User: The starting design is a nanobody against a Eubacteriales nucleotide pyrophosphohydrolase. How does it sit?

Target: MNKNNLSIHDLMSLSKQLYELHKDTWEPMEPEHARDSILYMIEEVGEVISVIKKKSVDEMMNNEVVRSHLVEEFTDVLMYFTDALNRFKITPEEFSNAYVAKFEKNLDRDFTHDHKVFIEVN

Nanobody: DVQLVESGGGLVQAGGSLGLSCAASGTLSKDFVIGWYRQAPGKQREMVATSSSVGKIDYADSAKGRFTISRDNAKNTVYLQMNSLKPEDTAVYYCNYEDTIPYREPRDYWGQGTQVTVSS

Predicted structure:
């Protein structure tokens, strides 16, 4: 694991390690319990928004305490995200393949052409 | 956020039995530990019995073999059955709910307490 640049595999593995340490109190690592990870993730996006509403851009970029808090909130969002992936039994390979496929579709997508085709047909 | 209402306390003779209940309501998480603590006059509050959301149960040594914690998840209620009561069990018994939502600071909620008095 390169601690200066974590892969999706590394992030998902770290989330599994935390679950194993807390399995006496955290819900089982199963698909039926993935909903709550997503709910918690959305709540944590709310914490990011709270920082943005309370602090200036200059504070977020240049005040070490504010910036550390902002980064921490983003980190928590990602922890819930990877926890949800693990609970749905999505593998790092499956996720990465889907991400690249979606990226390539967006590179090739003719947003202007698709809009014109829809309008002309209708 | 979370409200806890204890009931079942009272006066009982040594060797007797008493059942406590605690109804939880409000914004309850699926990741929690709920249980019973007690505080005798002049002493620190101590754990008696706890149950986690996944069913992990822990007892204080003083409670093992005499007390049984159980839950009714449909009613969001935790129970403490106390048997073979002793005068040293005399205390105010408190219900505690701790949310253990992953990656967050735990938050504790406490009931008002119910008095248990064991006479010799």
């Amino acid at each position: 694991m390169n601690k200066n640049n974590l892969s999706i595999h590394d992030l998902m593995s770290l989330s599994k390690q935390l679950y194993e340490l807390h399995k006496d109190t955290w819900e089982p690592m199963e698909p039926e319990h993935a909903r709550d990870s997503i709910l918690y993730m959305i709540e944590e996006v709310g914490e990011v928004i709270s920082v943005i509403k309370k602090k200036s851009v200059d504070e977020m970029m240049n005040n070490e305490v504010v910036r550390s808090h902002l980064v921490e909130e983003f980190t928590d969002v990602l922890m819930y995200f990877t926890d949800a992936l693990n609970r749905f039994k999505i593998t790092p390979e499956e996720f990465s393949n889907a991400y690249v496929a979606k990226f390539e579709k967006n590179l090739d997508r003719d947003f202007t052409h698709d809009h014109k085709v829809f309008i002309e047909v209708n | 956020d979370v409200q806890l209402v204890e009931s079942g306390g009272g006066l009982v003779q040594a060797g007797g039995s008493l059942g406590l209940s605690c109804a939880a309501s409000g914004t309850l998480s699926k990741d929690f530990v709920i249980g019973w603590y007690r505080q005798a006059p002049g002493k620190q509050r101590e754990m008696v019995a706890t149950s986690s959301s996944v069913g992990k149960i822990d007892y204080a040594d003083s409670a093992k073999g005499r007390f049984t914690i159980s839950r009714d998840n449909a009613k969001n209620t935790v129970y403490l059955q106390m048997n073979s009561l002793k005068p040293e069990d005399t205390a105010v018994y408190y219900c505690n709910y701790e949310d253990t939502i992953p990656y967050r600071e735990p938050r504790d909620y406490w009931g008002q307490g119910t008095q248990v008095t064991v006479s010799s």

Model: Its CDR1 and CDR2 meet the target loop spanning Asp24 to Glu27, while CDR3 reaches Trp26 and nearby helices. Numbering is sequential along each chain. Structures and binding effects here are model predictions, and experiments might show otherwise.

User: With this as the template, our running best, what does p.Val54Ile do? Binder Val54 rests against target Asp24.

Model: It is predicted to impair binding. No reliable pose emerges to show why.

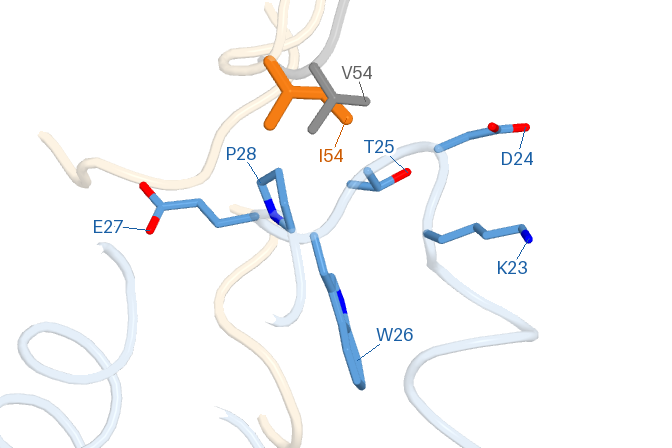
Edit p.Val54Ile near target Asp24 and Thr25, with the old side chain gray, the new orange and target residues blue. Here and below, any dashes link polar atoms that lie close in one sampled model; some don't hold up in repeat predictions, and the text doesn't count them.

User: And p.Val33Ile? Val33 only grazes target Thr25.

Model: Predicted binding is essentially unchanged, so valine stays. Isoleucine does lean on Thr25, apparently adding little.

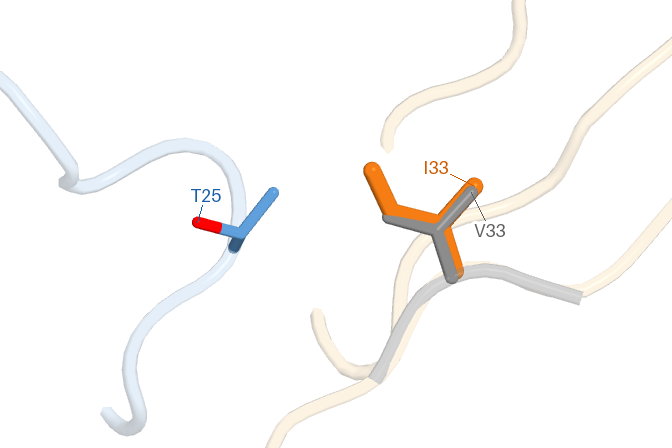
Edit p.Val33Ile beside target Thr25.

User: Binder Ser53 hydrogen-bonds to the target's Thr25 backbone. What about p.Ser53Lys?

Model: The calculation strongly disfavors it. The pose is uncertain, but long lysine probably cannot reproduce serine's close-range bond.

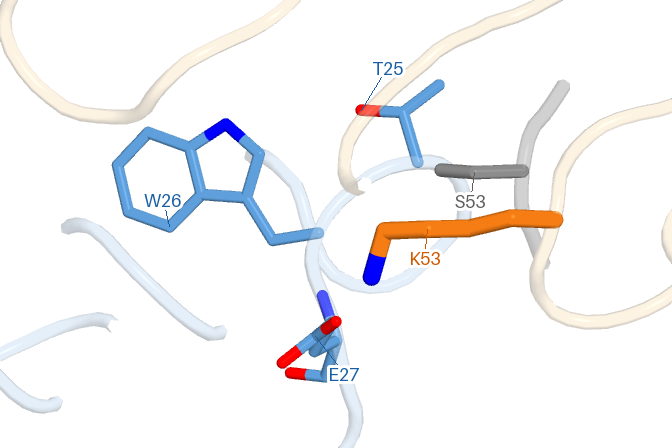
Edit p.Ser53Lys near target Thr25, Trp26 and Glu27.

User: What about p.Asp31Ser + p.Arg107Ile? Asp31 hydrogen-bonds to target Tyr40 and the Glu27 backbone, near that glutamate's negative charge. Arg107 has no lasting contact.

Model: The predicted effect is neutral, and the template stands. Ser31 bonds to the target's Thr25 backbone instead, and Ile107 finds no steady partner. Relief of charge repulsion may be offset by the lost bonds.

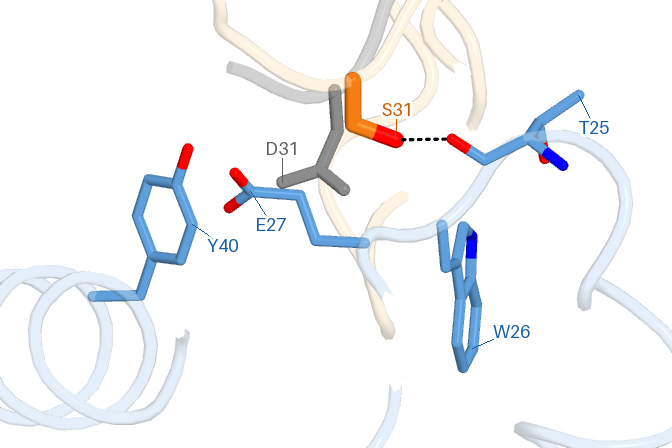
Edit p.Asp31Ser near target Thr25, Glu27 and Tyr40.

User: How does p.Val54Asn fare, where valine touches target Asp24?

Model: It gives a poorer predicted binder. Without a dependable pose, the cause stays open.

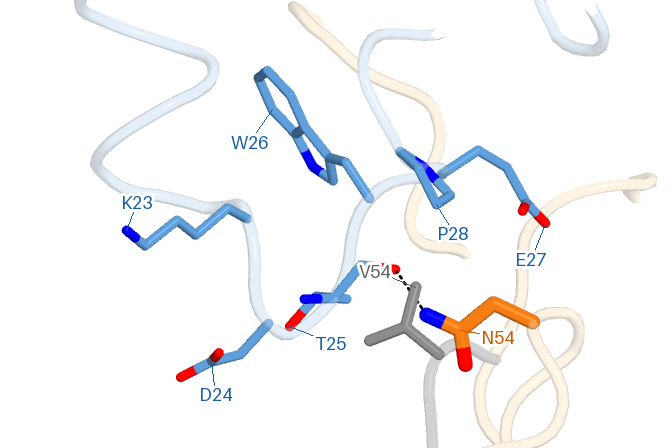
Edit p.Val54Asn near target Asp24 and Thr25.

User: Next is p.Asp31Asn + p.Tyr103Phe. Asp31 bonds to target Glu27 and Tyr40; binder Tyr103 lies against target Leu18, Trp26, Met79 and Tyr80.

Model: The modelled interaction gets stronger, and both edits enter the template. Asn31 keeps the bond to the target's Glu27 backbone without the repulsion. Phe103 keeps tyrosine's neighbors and adds target Asp83, while binder positions 31 and 102 lose contact with Tyr40. Removing a charge, or a hydroxyl from a largely hydrophobic pocket, could help; this step cannot separate them.

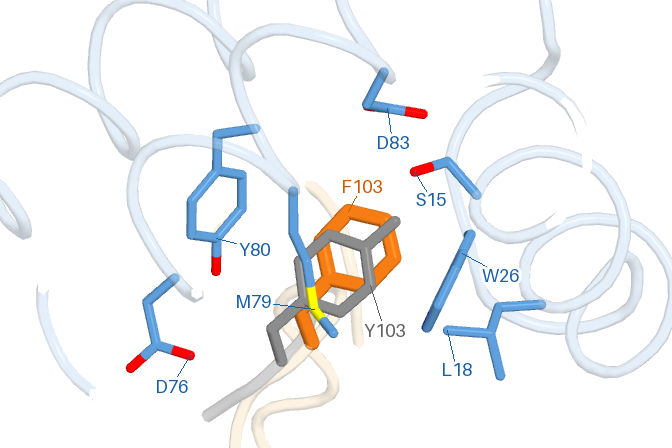
Edit p.Tyr103Phe among target Leu18, Trp26, Met79, Tyr80 and Asp83.

User: Binder Lys30 lies along target Glu27. What does p.Lys30Tyr do?

Model: The predicted effect is strongly negative, with no trustworthy pose. A flexible, positive side chain may suit this acidic neighborhood better than a ring.

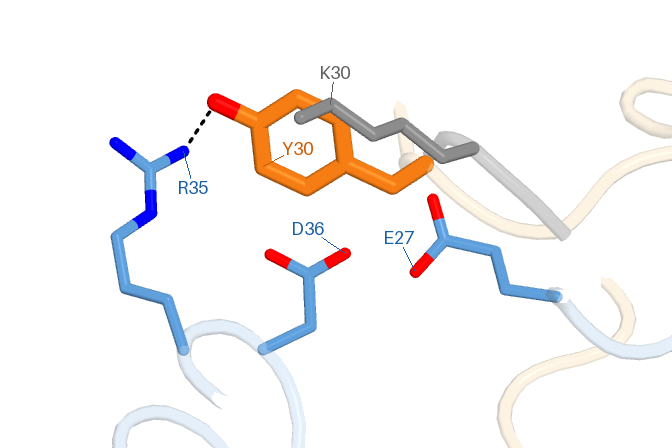
Edit p.Lys30Tyr near target Glu27, Arg35 and Asp36.

User: And p.Arg104Trp? Arg104 forms salt bridges with target Glu43 and Glu44, rests on Tyr40, and hydrogen-bonds to its backbone and to Tyr80.

Model: This is a far poorer predicted binder. Its placement is unresolved, but tryptophan cannot form those salt bridges, a likely cause.

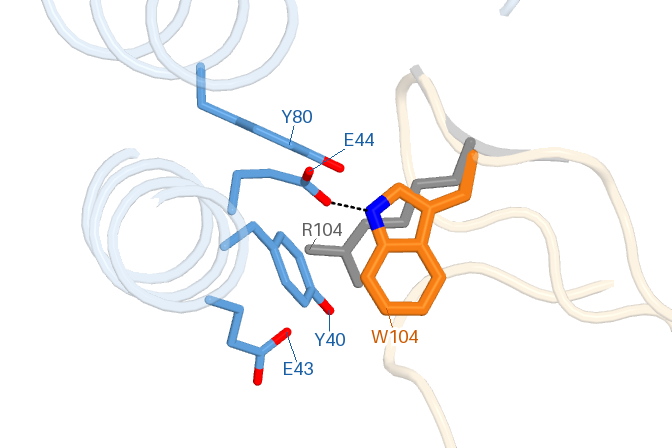
Edit p.Arg104Trp near target Tyr40, Glu43, Glu44 and Tyr80.

User: What about p.Lys56Arg + p.Phe103Met? Lys56 makes a salt bridge with target Asp24, and Phe103 occupies the hydrophobic pocket.

Model: The modelled interaction gets much weaker. Both replacements keep the same partners, though binder Thr100 loses its backbone bond to target Trp26. Flexible methionine may fill the pocket less well than a ring, but neither edit is tested alone.

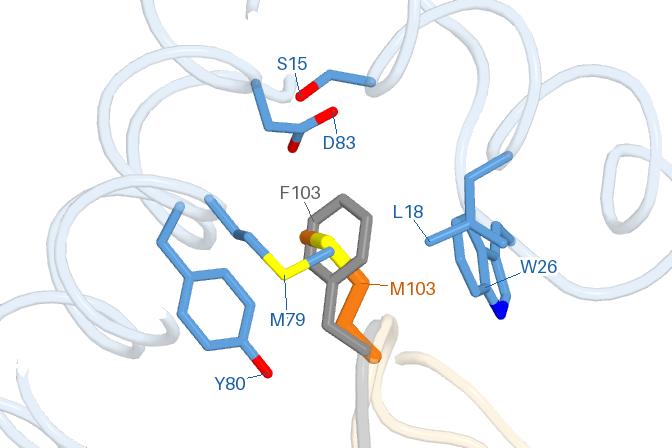
Edit p.Phe103Met among target Leu18, Trp26, Met79 and Tyr80.

User: Binder Thr100 touches target Thr25, and its backbone bonds to Trp26. What follows from p.Thr100Asn?

Model: The calculation favors it, so it joins the template. Asn100 keeps both contacts, while target Thr25 now meets binder Val54 instead of Val33 and Ser52. These shifts do not clearly explain the gain.

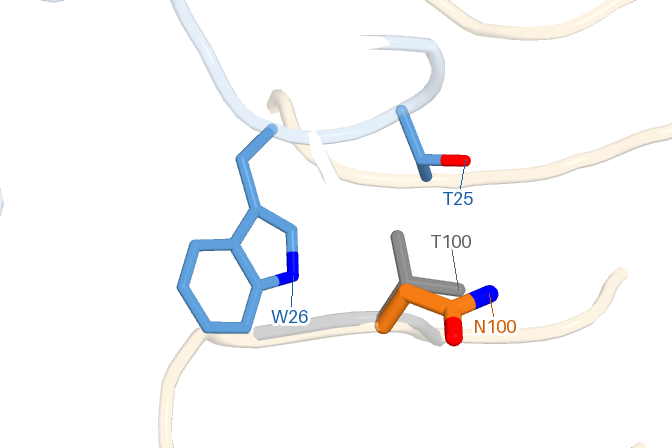
Edit p.Thr100Asn beside target Thr25 and Trp26.

User: And p.Val54Ile + p.Phe103Ile? Val54 touches target Asp24 and Thr25, while binder Phe103 sits in its pocket.

Model: The pair is predicted to impair binding severely, and yields no reliable pose. Ile54 is already disfavored alone on the starting design; losing the ring may add to the cost.

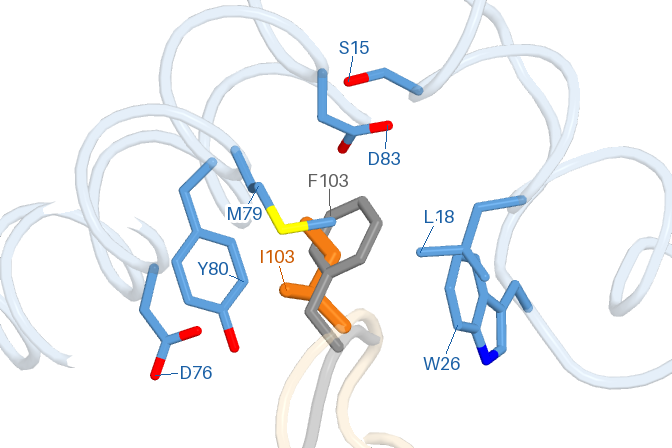
Edit p.Phe103Ile among target Leu18, Trp26, Met79 and Tyr80.

User: What does p.Val33Ile do on this template, where valine just brushes target Thr25?

Model: The calculation again shows no real preference, so the edit is left out. Closer contact with Thr25 returns, seemingly to little effect.

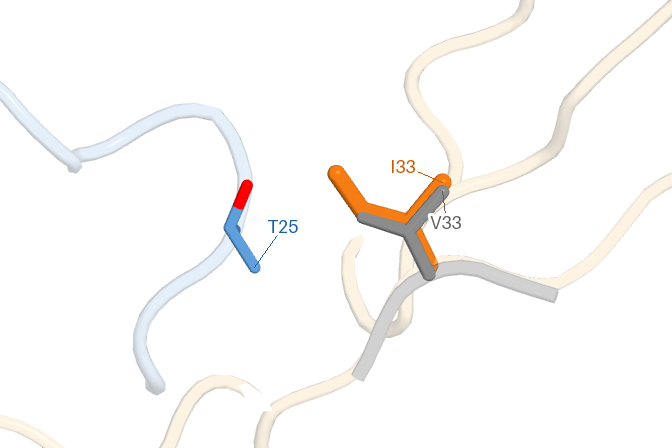
Edit p.Val33Ile next to target Thr25.

User: How about p.Val54Trp, replacing the valine against target Asp24 and Thr25?

Model: It is predicted to improve binding and is carried forward. Trp54 spreads over target Thr25, Trp26, Glu27, Pro28 and His33, and bonds to Asp24 backbone to backbone. Asp24 loses its hydrogen bond with binder Ser52 and its salt bridge with binder Lys56. The broad ring probably repays that by covering surface that isoleucine and asparagine cannot reach.

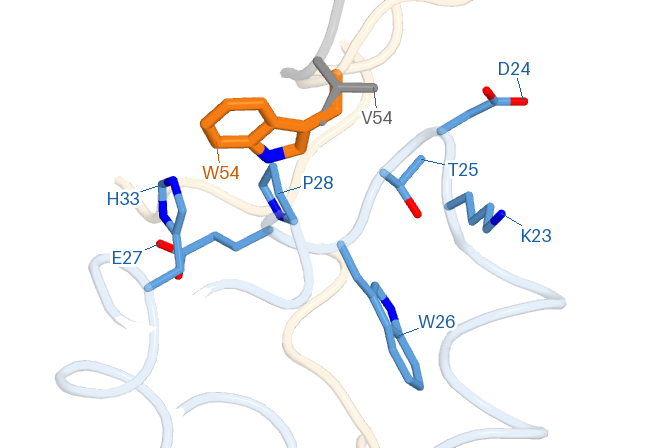
Edit p.Val54Trp beside target Lys23 through Pro28 and His33.

User: And p.Ser53His, where serine bonds to the target's Thr25 backbone?

Model: The predicted effect is sharply negative. His53 touches and bonds to target Glu27 instead, and binder Trp54 loses its backbone bond to target Asp24. Together with lysine's result, this suggests that larger residues disturb the fit here.

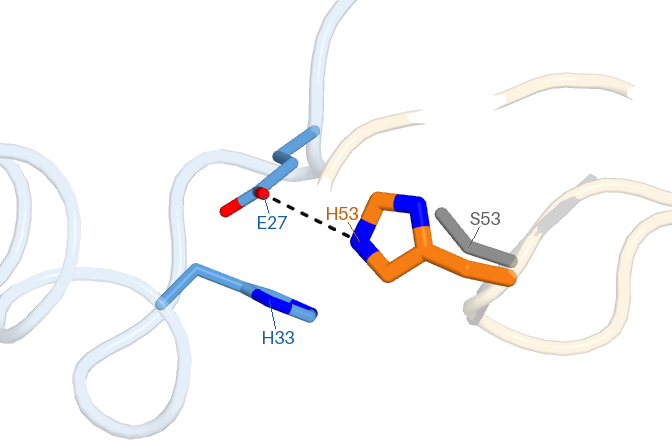
Edit p.Ser53His near target Glu27 and His33, with the old binder overlaid on the new pose.

User: Binder Pro102 rests on target Trp26, and its backbone bonds to Tyr80. What about p.Pro102Val?

Model: It is heavily disfavored by the calculation, and no pose is convincing. Proline's rigidity may hold CDR3 in shape for its neighbors' contacts.

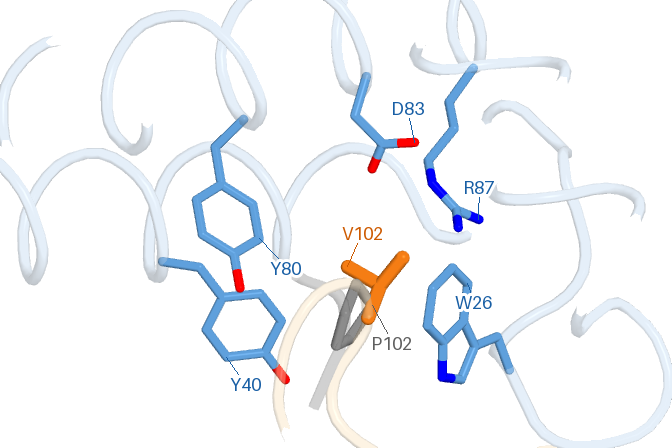
Edit p.Pro102Val near target Trp26, Tyr40 and Tyr80.

User: And p.Phe103Val? Phe103 contacts target Leu18, Trp26, Met79, Tyr80 and Asp83.

Model: The modelled interaction gets weaker. Valine keeps target Met79 and Tyr80 and gains Asp76, but loses Leu18, Trp26 and Asp83. It is probably too short to span the pocket, and a new salt bridge from binder Lys30 to target Asp36 does not appear to compensate.

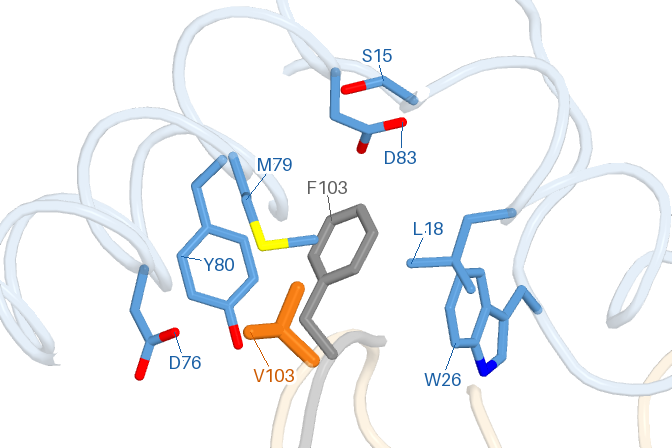
Edit p.Phe103Val among target Leu18, Trp26, Asp76, Met79 and Tyr80.

User: Which design comes out best overall?

Model: The template carrying p.Asp31Asn + p.Val54Trp + p.Thr100Asn + p.Tyr103Phe. It is a far better predicted binder than the start, with a confidently modelled interface.

Sequence: DVQLVESGGGLVQAGGSLGLSCAASGTLSKNFVIGWYRQAPGKQREMVATSSSWGKIDYADSAKGRFTISRDNAKNTVYLQMNSLKPEDTAVYYCNYEDNIPFREPRDYWGQGTQVTVSS

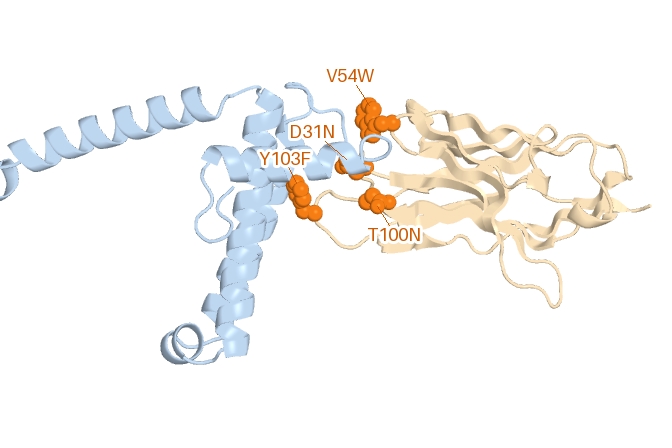
The whole final complex, target pale blue and binder pale orange, with side chains that differ from the start as orange spheres.

User: What does this target want from a binder?

Model: In CDR3, the predictions favor rigid Pro102 against target Trp26, aromatic Phe103 in the hydrophobic pocket, and positive Arg104 facing target Glu43 and Glu44. Along the target loop, they favor small Ser53 for a backbone hydrogen bond, broad Trp54 for coverage, and Lys30 over tyrosine. Asn100 is preferred to threonine for unclear reasons, and neutral Asn31 is supported only together with Phe103.

They argue against bulk at binder position 53, isoleucine or asparagine at 54, valine at 102, losing the ring at 103, and trading the charge at 104 for tryptophan.